The target is Mobilization protein from Bacteroidales.

Target sequence: MQKQHDTQIHNLKEMHRQELDMKEKELSRLARIIDKAFRWFPMFREMLRMEKFCAMLGFSKEMTESLLVKKEALKCSGKIYSDQHRRNFDIKDDILRVENDPDDESRLNLTINRKPIADWFREQWHRLRYGTRVPQQEEKKSRGIKM

Starting binder sequence: MSSLLELLEGLSEKEQVLVIAALLFRAQVRRWLKAMEEADSDSSSSSESRRRRRALRRSLRRKKREFKRSVRKVLR

The two are predicted to dock like this:
Amino acid sequence: MQKQHDTQIHNLKEMHRQELDMKEKELSRLARIIDKAFRWFPMFREMLRMEKFCAMLGFSKEMTESLLVKKEALKCSGKIYSDQHRRNFDIKDDILRVENDPDDESRLNLTINRKPIADWFREQWHRLRYGTRVPQQEEKKSRGIKM
Amino acid sequence: MSSLLELLEGLSEKEQVLVIAALLFRAQVRRWLKAMEEADSDSSSSSESRRRRRALRRSLRRKKREFKRSVRKVLR
């Protein structure tokens, strides 16, 4: 009696382990196929890239959806973080857009007042250094942009 | 769930990627159609509403061309 019960418990545990292993292999196979879909279809890869970039800047999911899918121009105020300059920059009633790159229609660019954001950061950085002559300090990354 | 994996089992790798890409594209089209409906209902200005709808239609046509181009490259 005890030996028969122990054997049944062992067989059930082994069956569950084999089922879990099979499901893990199936999920891994599906993940590889999805990865190839993103690699073979640049339009999906570029949208994912821009979604991640917006998140890094501190944009909400709603802001990101409005920019990428709804193609809305968003007028907003707050702080956005520049990884290149390791500081926050202020935007005040500035207009955000995500537009296709004029030289490569498969690429997306985030713009502030129709200027590519990298150029906008560069100009803000130069104005801090050139126009004020005050000592400059690095700022902490901010995640509080207002729409 | 498992029904998608069962469907894919009889397909080549290219066919599996194409099915997944088609599902992703269909989801994207649904998002764009919803955005077009919201643009019509949210706009207080008829000129701004028309401008937004034209932009969304251009984006959808561009995305359709890109998708077809990518499918042709996979099938070549």

Nothing here is measured; every structure and outcome is a computed prediction.

## Round 1

Glu9→Asp/Leu24→Phe changes the binder's first two helices. Glu9 grazes target Arg29, and Leu24 rests against target Phe38 and Phe44. Predicted association is favored over the starting design, so this becomes the working design. Asp9 forms a salt bridge with that arginine, while Phe24 keeps both aromatic partners. Either mutation could account for the gain.

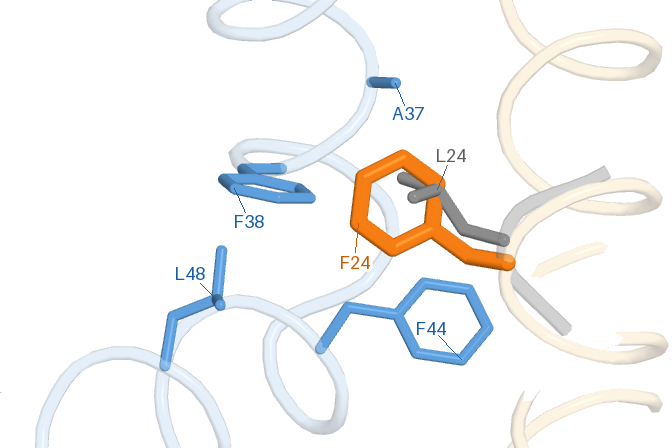
Leu24→Phe near target Phe38 and Phe44, with the old side chain gray, the new one orange and target residues blue. In every panel, a dashed line is a polar contact in that particular model; a bond that most other predictions lack is treated as absent in the text.

## Round 2

Val74→Ile enlarges a residue in the third helix that lies against target Trp40 and Phe41. This variant is predicted to bind far worse and is dropped. Isoleucine touches the same rings, so the contacts do not explain the loss; room may be limited.

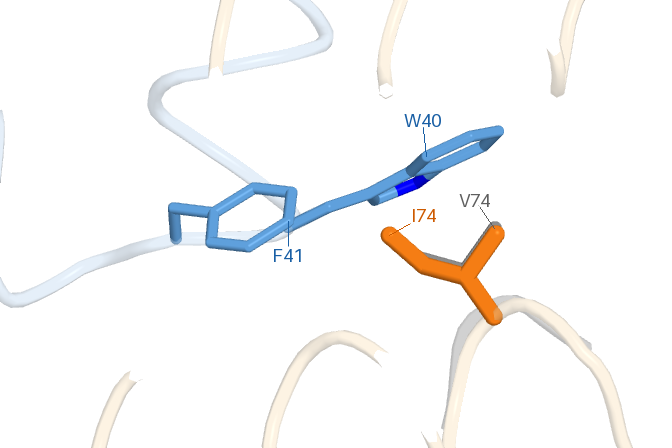
Val74→Ile beside target Trp40 and Phe41.

## Round 3

Gln16→Leu replaces a polar side chain in the second helix that touches target Ile33. The mutation is a predicted setback and is not kept. Leucine still meets that isoleucine, but binder Phe24 trades target Phe38 for Leu48, and binder Met1 leaves target Leu30. The added hydrophobicity may unsettle nearby packing.

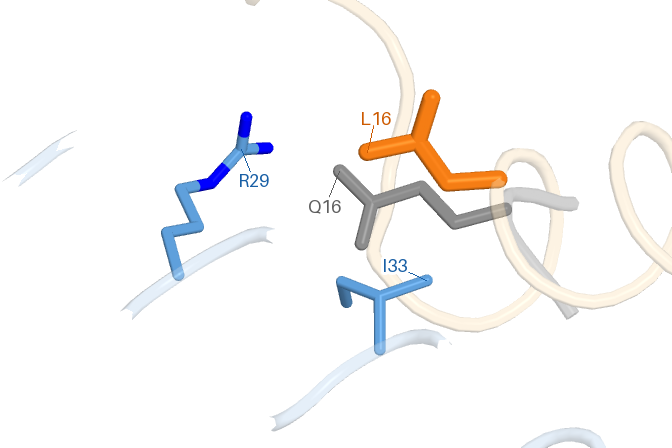
Gln16→Leu beside target Arg29 and Ile33.

## Round 4

Gln28→Tyr alters a second-helix residue that only brushes target Phe44 and Met47. Computed association is favored over the working design, and Tyr28 is carried forward. The ring settles against target Met47, and binder Phe67 regains target Met43, though binder Arg62 loses a hydrogen bond to target Asn100. An aromatic face probably covers methionine better than an amide does.

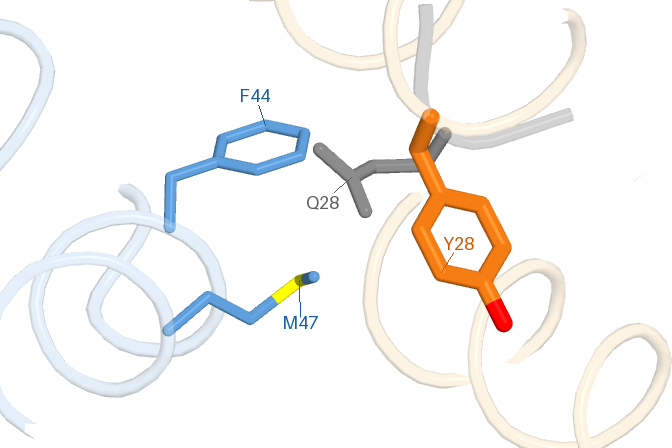
Gln28→Tyr beside target Phe44 and Met47.

## Round 5

In Arg31→Val/Glu66→Asp, the original arginine forms salt bridges with target Glu51 and Glu65 and touches target Val69; binder Glu66 lies against target Met43. The variant is predicted to bind worse and is discarded. Val31 contacts target Glu65, Val69 and Lys70 but cannot pair charges, while Asp66 keeps the methionine contact. The missing salt bridges are a plausible cause, though neither mutation is isolated.

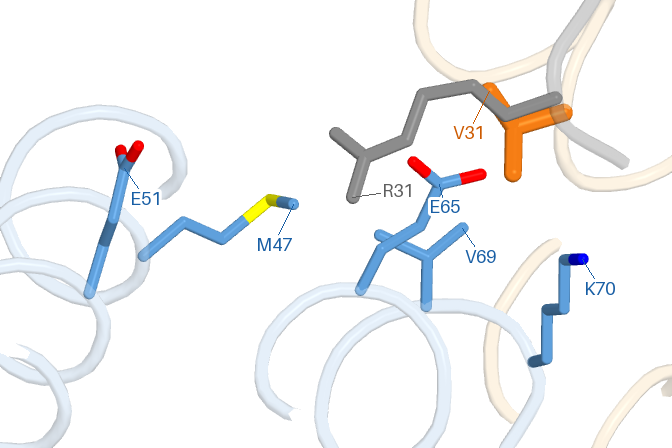
Arg31→Val among target Glu51, Glu65, Val69 and Lys70.

## Round 6

Glu66→Met, in the third helix, removes the acid lying against target Met43. It is a predicted improvement and joins the working design. Met66 keeps that contact and also reaches target Glu105 and Ser106. A flexible, uncharged chain likely suits a spot between a methionine and an acidic loop, where the starting design placed like charges close together.

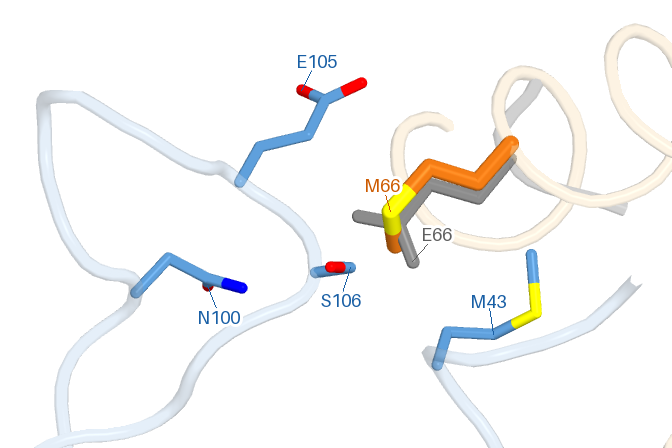
Glu66→Met near target Met43, Glu105 and Ser106.

## Round 7

Ile20→Tyr/Ala35→Phe puts two rings on the second helix. Ile20 sits against target Ile34 and Ala37, and Ala35 against target Lys70. Predicted association is strongly disfavored, and the working design stands. The variant has no reliable modelled placement, so its contacts are unknown. Crowding at either site is possible.

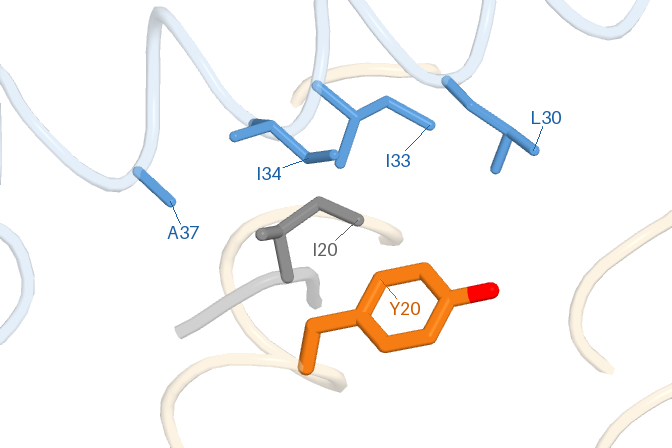
Ile20→Tyr near target Ile33, Ile34 and Ala37.

## Round 8

Phe24→Asn replaces the ring nestled among target Ile34, Phe38 and Phe44. This variant is predicted to bind far worse and is set aside. No trustworthy arrangement of the complex emerges. A small polar amide would probably leave this hydrophobic patch poorly filled and its own hydrogen bonds unsatisfied.

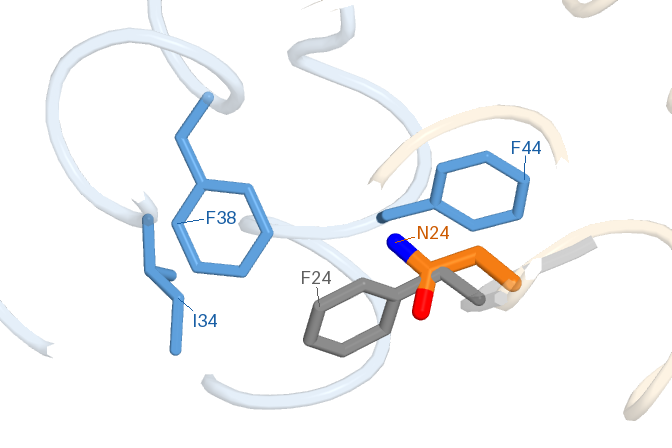
Phe24→Asn, laid onto the earlier design's pose, near target Ile34, Phe38 and Phe44.

## Round 9

Ser59→Ala removes a hydroxyl from a third-helix residue that skims target Lys71. The change is neutral for predicted binding, and Ser59 stays. Alanine makes the same marginal contact, suggesting that the hydroxyl contributes little.

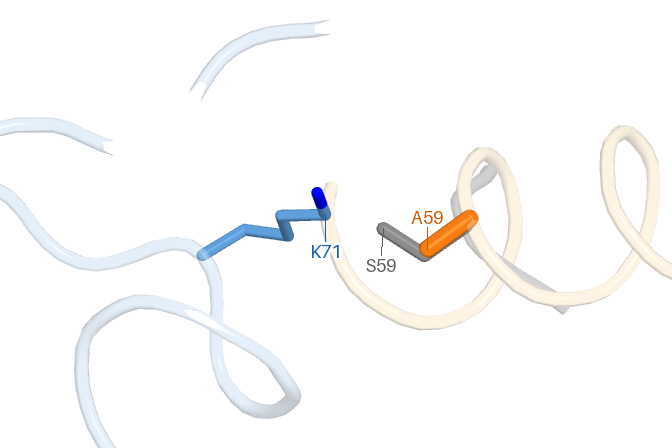
Ser59→Ala beside target Lys71.

## Round 10

Phe24→Leu restores the starting residue where the ring meets target Ile34, Phe38 and Phe44. Modelled association is on par with the working design, which keeps Phe24. Leucine holds both phenylalanines but not the isoleucine, while binder Phe25, Lys63 and Phe67 pick up target Met43. Either hydrophobe seems adequate, hinting that round 1 may owe more to Asp9.

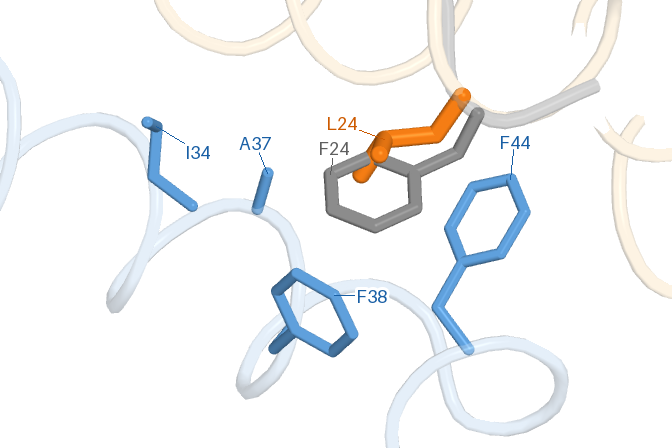
Phe24→Leu near target Ile34, Phe38 and Phe44.

## Round 11

Arg69→Lys changes a third-helix residue that forms a salt bridge with target Glu105. The variant is predicted to bind about the same and is not adopted. Lysine makes no lasting target contact. Binder Arg62 and Arg65 also pair with that glutamate, which may make this bridge dispensable.

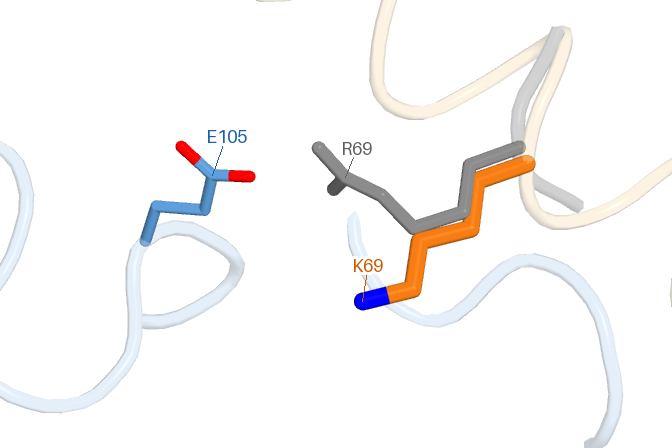
Arg69→Lys near target Glu105.

## Round 12

Ile20→Leu moves the branch point of a side chain touching target Ile34 and Ala37. The predicted effect is neutral, so Ile20 remains. Leucine keeps both contacts and adds target Ile33, while binder Leu18 loses target Phe41. This aliphatic surface apparently accepts either shape.

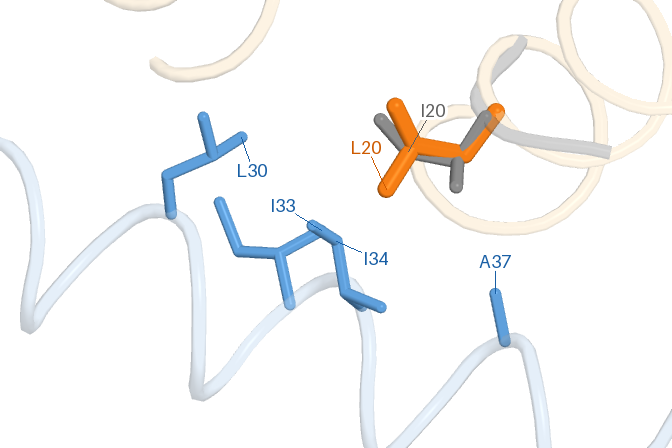
Ile20→Leu near target Ile33, Ile34 and Ala37.

## Round 13

In Leu5→His/Phe67→Val, the original leucine lies along target Glu26, Arg29 and Leu30, and the phenylalanine against target Phe41 and Phe44. Computed association matches the working design, which is unchanged. His5 touches target Glu26 and hydrogen-bonds to target Arg29; Val67 retains only target Phe44. Both sites may be tolerant, or the effects may cancel.

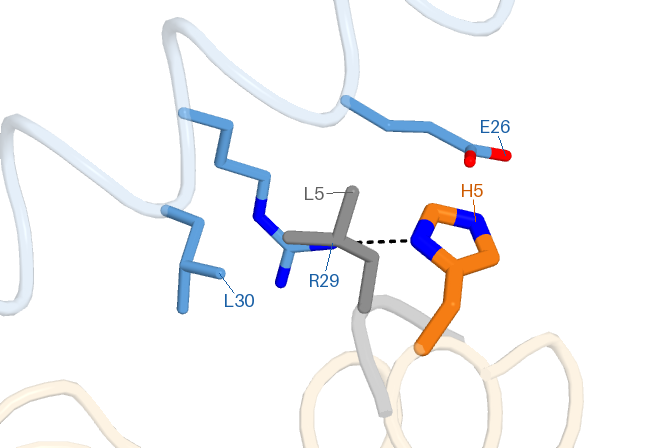
Leu5→His beside target Glu26, Arg29 and Leu30.

## Round 14

Val74→Arg puts a long, charged chain where valine meets target Trp40 and Phe41. The variant is predicted to bind worse and is dropped. Arg74 keeps only the tryptophan, and binder Val17 also loses target Phe41. Together with round 2, this suggests a preference for a compact side chain, though size alone cannot explain why isoleucine fares worse than arginine.

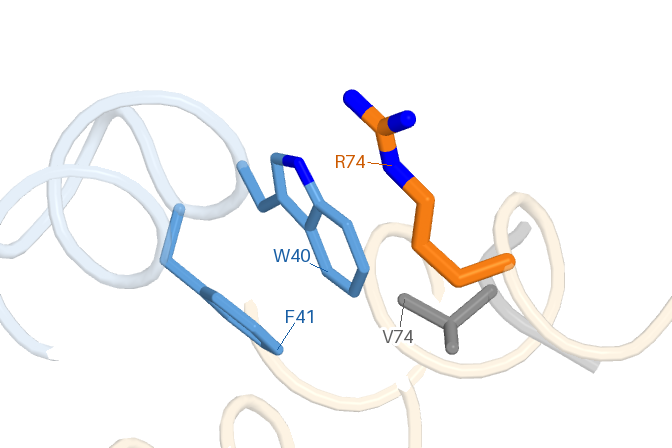
Val74→Arg beside target Trp40 and Phe41.

## Round 15

Phe24→Tyr/Arg31→Lys alters the ring among target Ile34, Phe38 and Phe44, and the arginine bridging target Glu51 and Glu65. The pair is a large predicted setback and is not kept. Tyr24 loses the isoleucine contact. Lys31 touches target Val69 but forms neither salt bridge, perhaps because it lacks arginine's reach and broad charged tip. Either change could contribute.

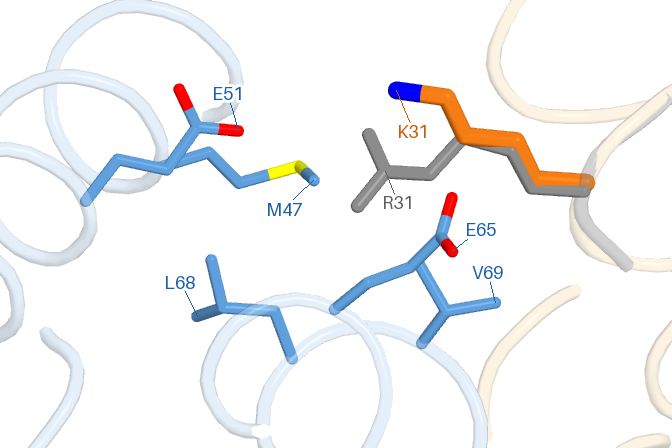
Arg31→Lys near target Glu51, Glu65 and Val69.

## Round 16

Phe24→Tyr alone adds a hydroxyl to the ring contacting target Ile34, Phe38 and Phe44. Predicted association is disfavored relative to the working design, so Phe24 stays. Tyrosine again loses the isoleucine, but so does the tolerated leucine; the likelier problem is a polar group in a nonpolar patch. The larger drop in round 15 suggests that Lys31 carries its own cost.

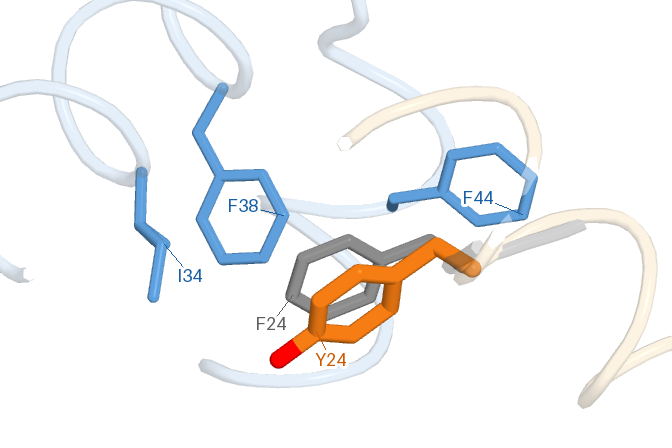
Phe24→Tyr near target Ile34, Phe38 and Phe44.

## Round 17

Leu5→Tyr/Leu56→Gly replaces one leucine along target Glu26, Arg29 and Leu30 and another against target Lys70. The variant is predicted to bind far worse and is discarded. Tyr5 contacts only target Glu26, hydrogen-bonding to its backbone, and Gly56 has no persistent partner. Glycine may also weaken the third helix, but the two effects cannot be separated.

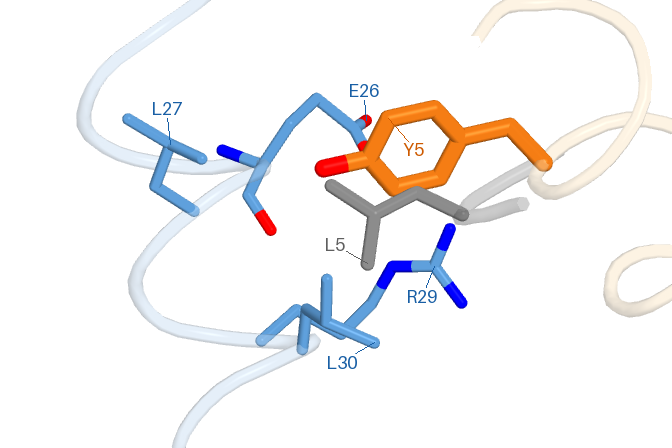
Leu5→Tyr beside target Glu26, Arg29 and Leu30.

## Round 18

Arg31→Tyr/Ser70→Tyr replaces the arginine paired with target Glu51 and Glu65, and a serine that touches target Phe41 and hydrogen-bonds to the backbone of target Trp40. This is a major predicted setback, and the working design stands. The binder docks differently: Tyr31 meets target Met43, Met47, Lys71, Leu108 and the Leu68 backbone, while Tyr70 leans on target Trp40. These contacts apparently cannot make up for the lost polar anchors.

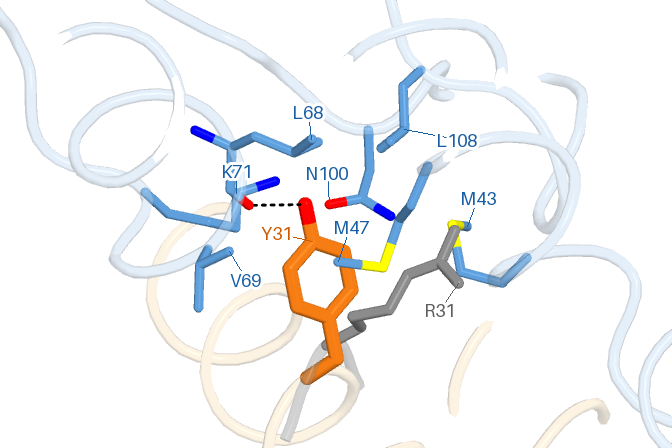
Arg31→Tyr, with the old binder laid onto the new pose, near target Met43, Met47, Leu68, Lys71 and Leu108.

## Round 19

In Met1→Gln/Ala35→Leu, the original methionine touches target Leu27, and the alanine target Lys70. Computed association is strongly disfavored, and neither mutation is kept. Gln1 makes no stable contact. Leu35 touches target Val69 and Lys70, but salt bridges from binder Arg31 to target Glu51 and binder Glu38 to target Lys70 disappear. Bulk at position 35 may displace these neighbors, although it is never tested alone.

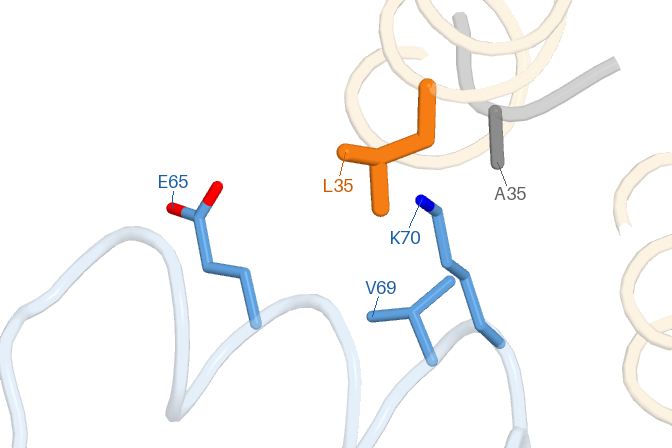
Ala35→Leu near target Glu65, Val69 and Lys70.

## The final design

The best design overall is that of round 6, carrying Glu9→Asp/Leu24→Phe/Gln28→Tyr/Glu66→Met. It is predicted to bind far better than the starting design, with a confidently modelled interface.

Final binder sequence: MSSLLELLDGLSEKEQVLVIAALFFRAYVRRWLKAMEEADSDSSSSSESRRRRRALRRSLRRKKRMFKRSVRKVLR

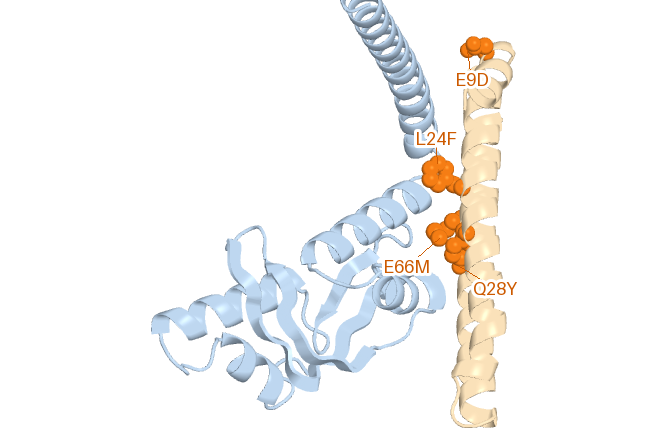
The final complex, with the target pale blue, the binder pale orange and side chains differing from the start as orange spheres.

## What the target wants

The predictions favor a hydrophobic center: Phe or Leu at binder position 24 against target Phe38 and Phe44, Ile or Leu at 20 against target Ile34 and Ala37, and valine at 74 against target Trp40 and Phe41. Tyr28 over target Met47 and Met66 between target Met43 and Glu105 each improve predicted binding individually. Binder Gln16 is preferred to leucine, while positions 59 and 69 tolerate conservative changes.

Around this center, the predictions favor binder Arg31 bridging target Glu51 and Glu65, and possibly binder Asp9 pairing with target Arg29. They argue against polar groups at binder position 24 and larger residues at 74. Replacing Arg31, adding bulk at 35, tyrosine at 5, 20 or 70, and glycine at 56 also look unfavorable, though that evidence comes only from paired mutations.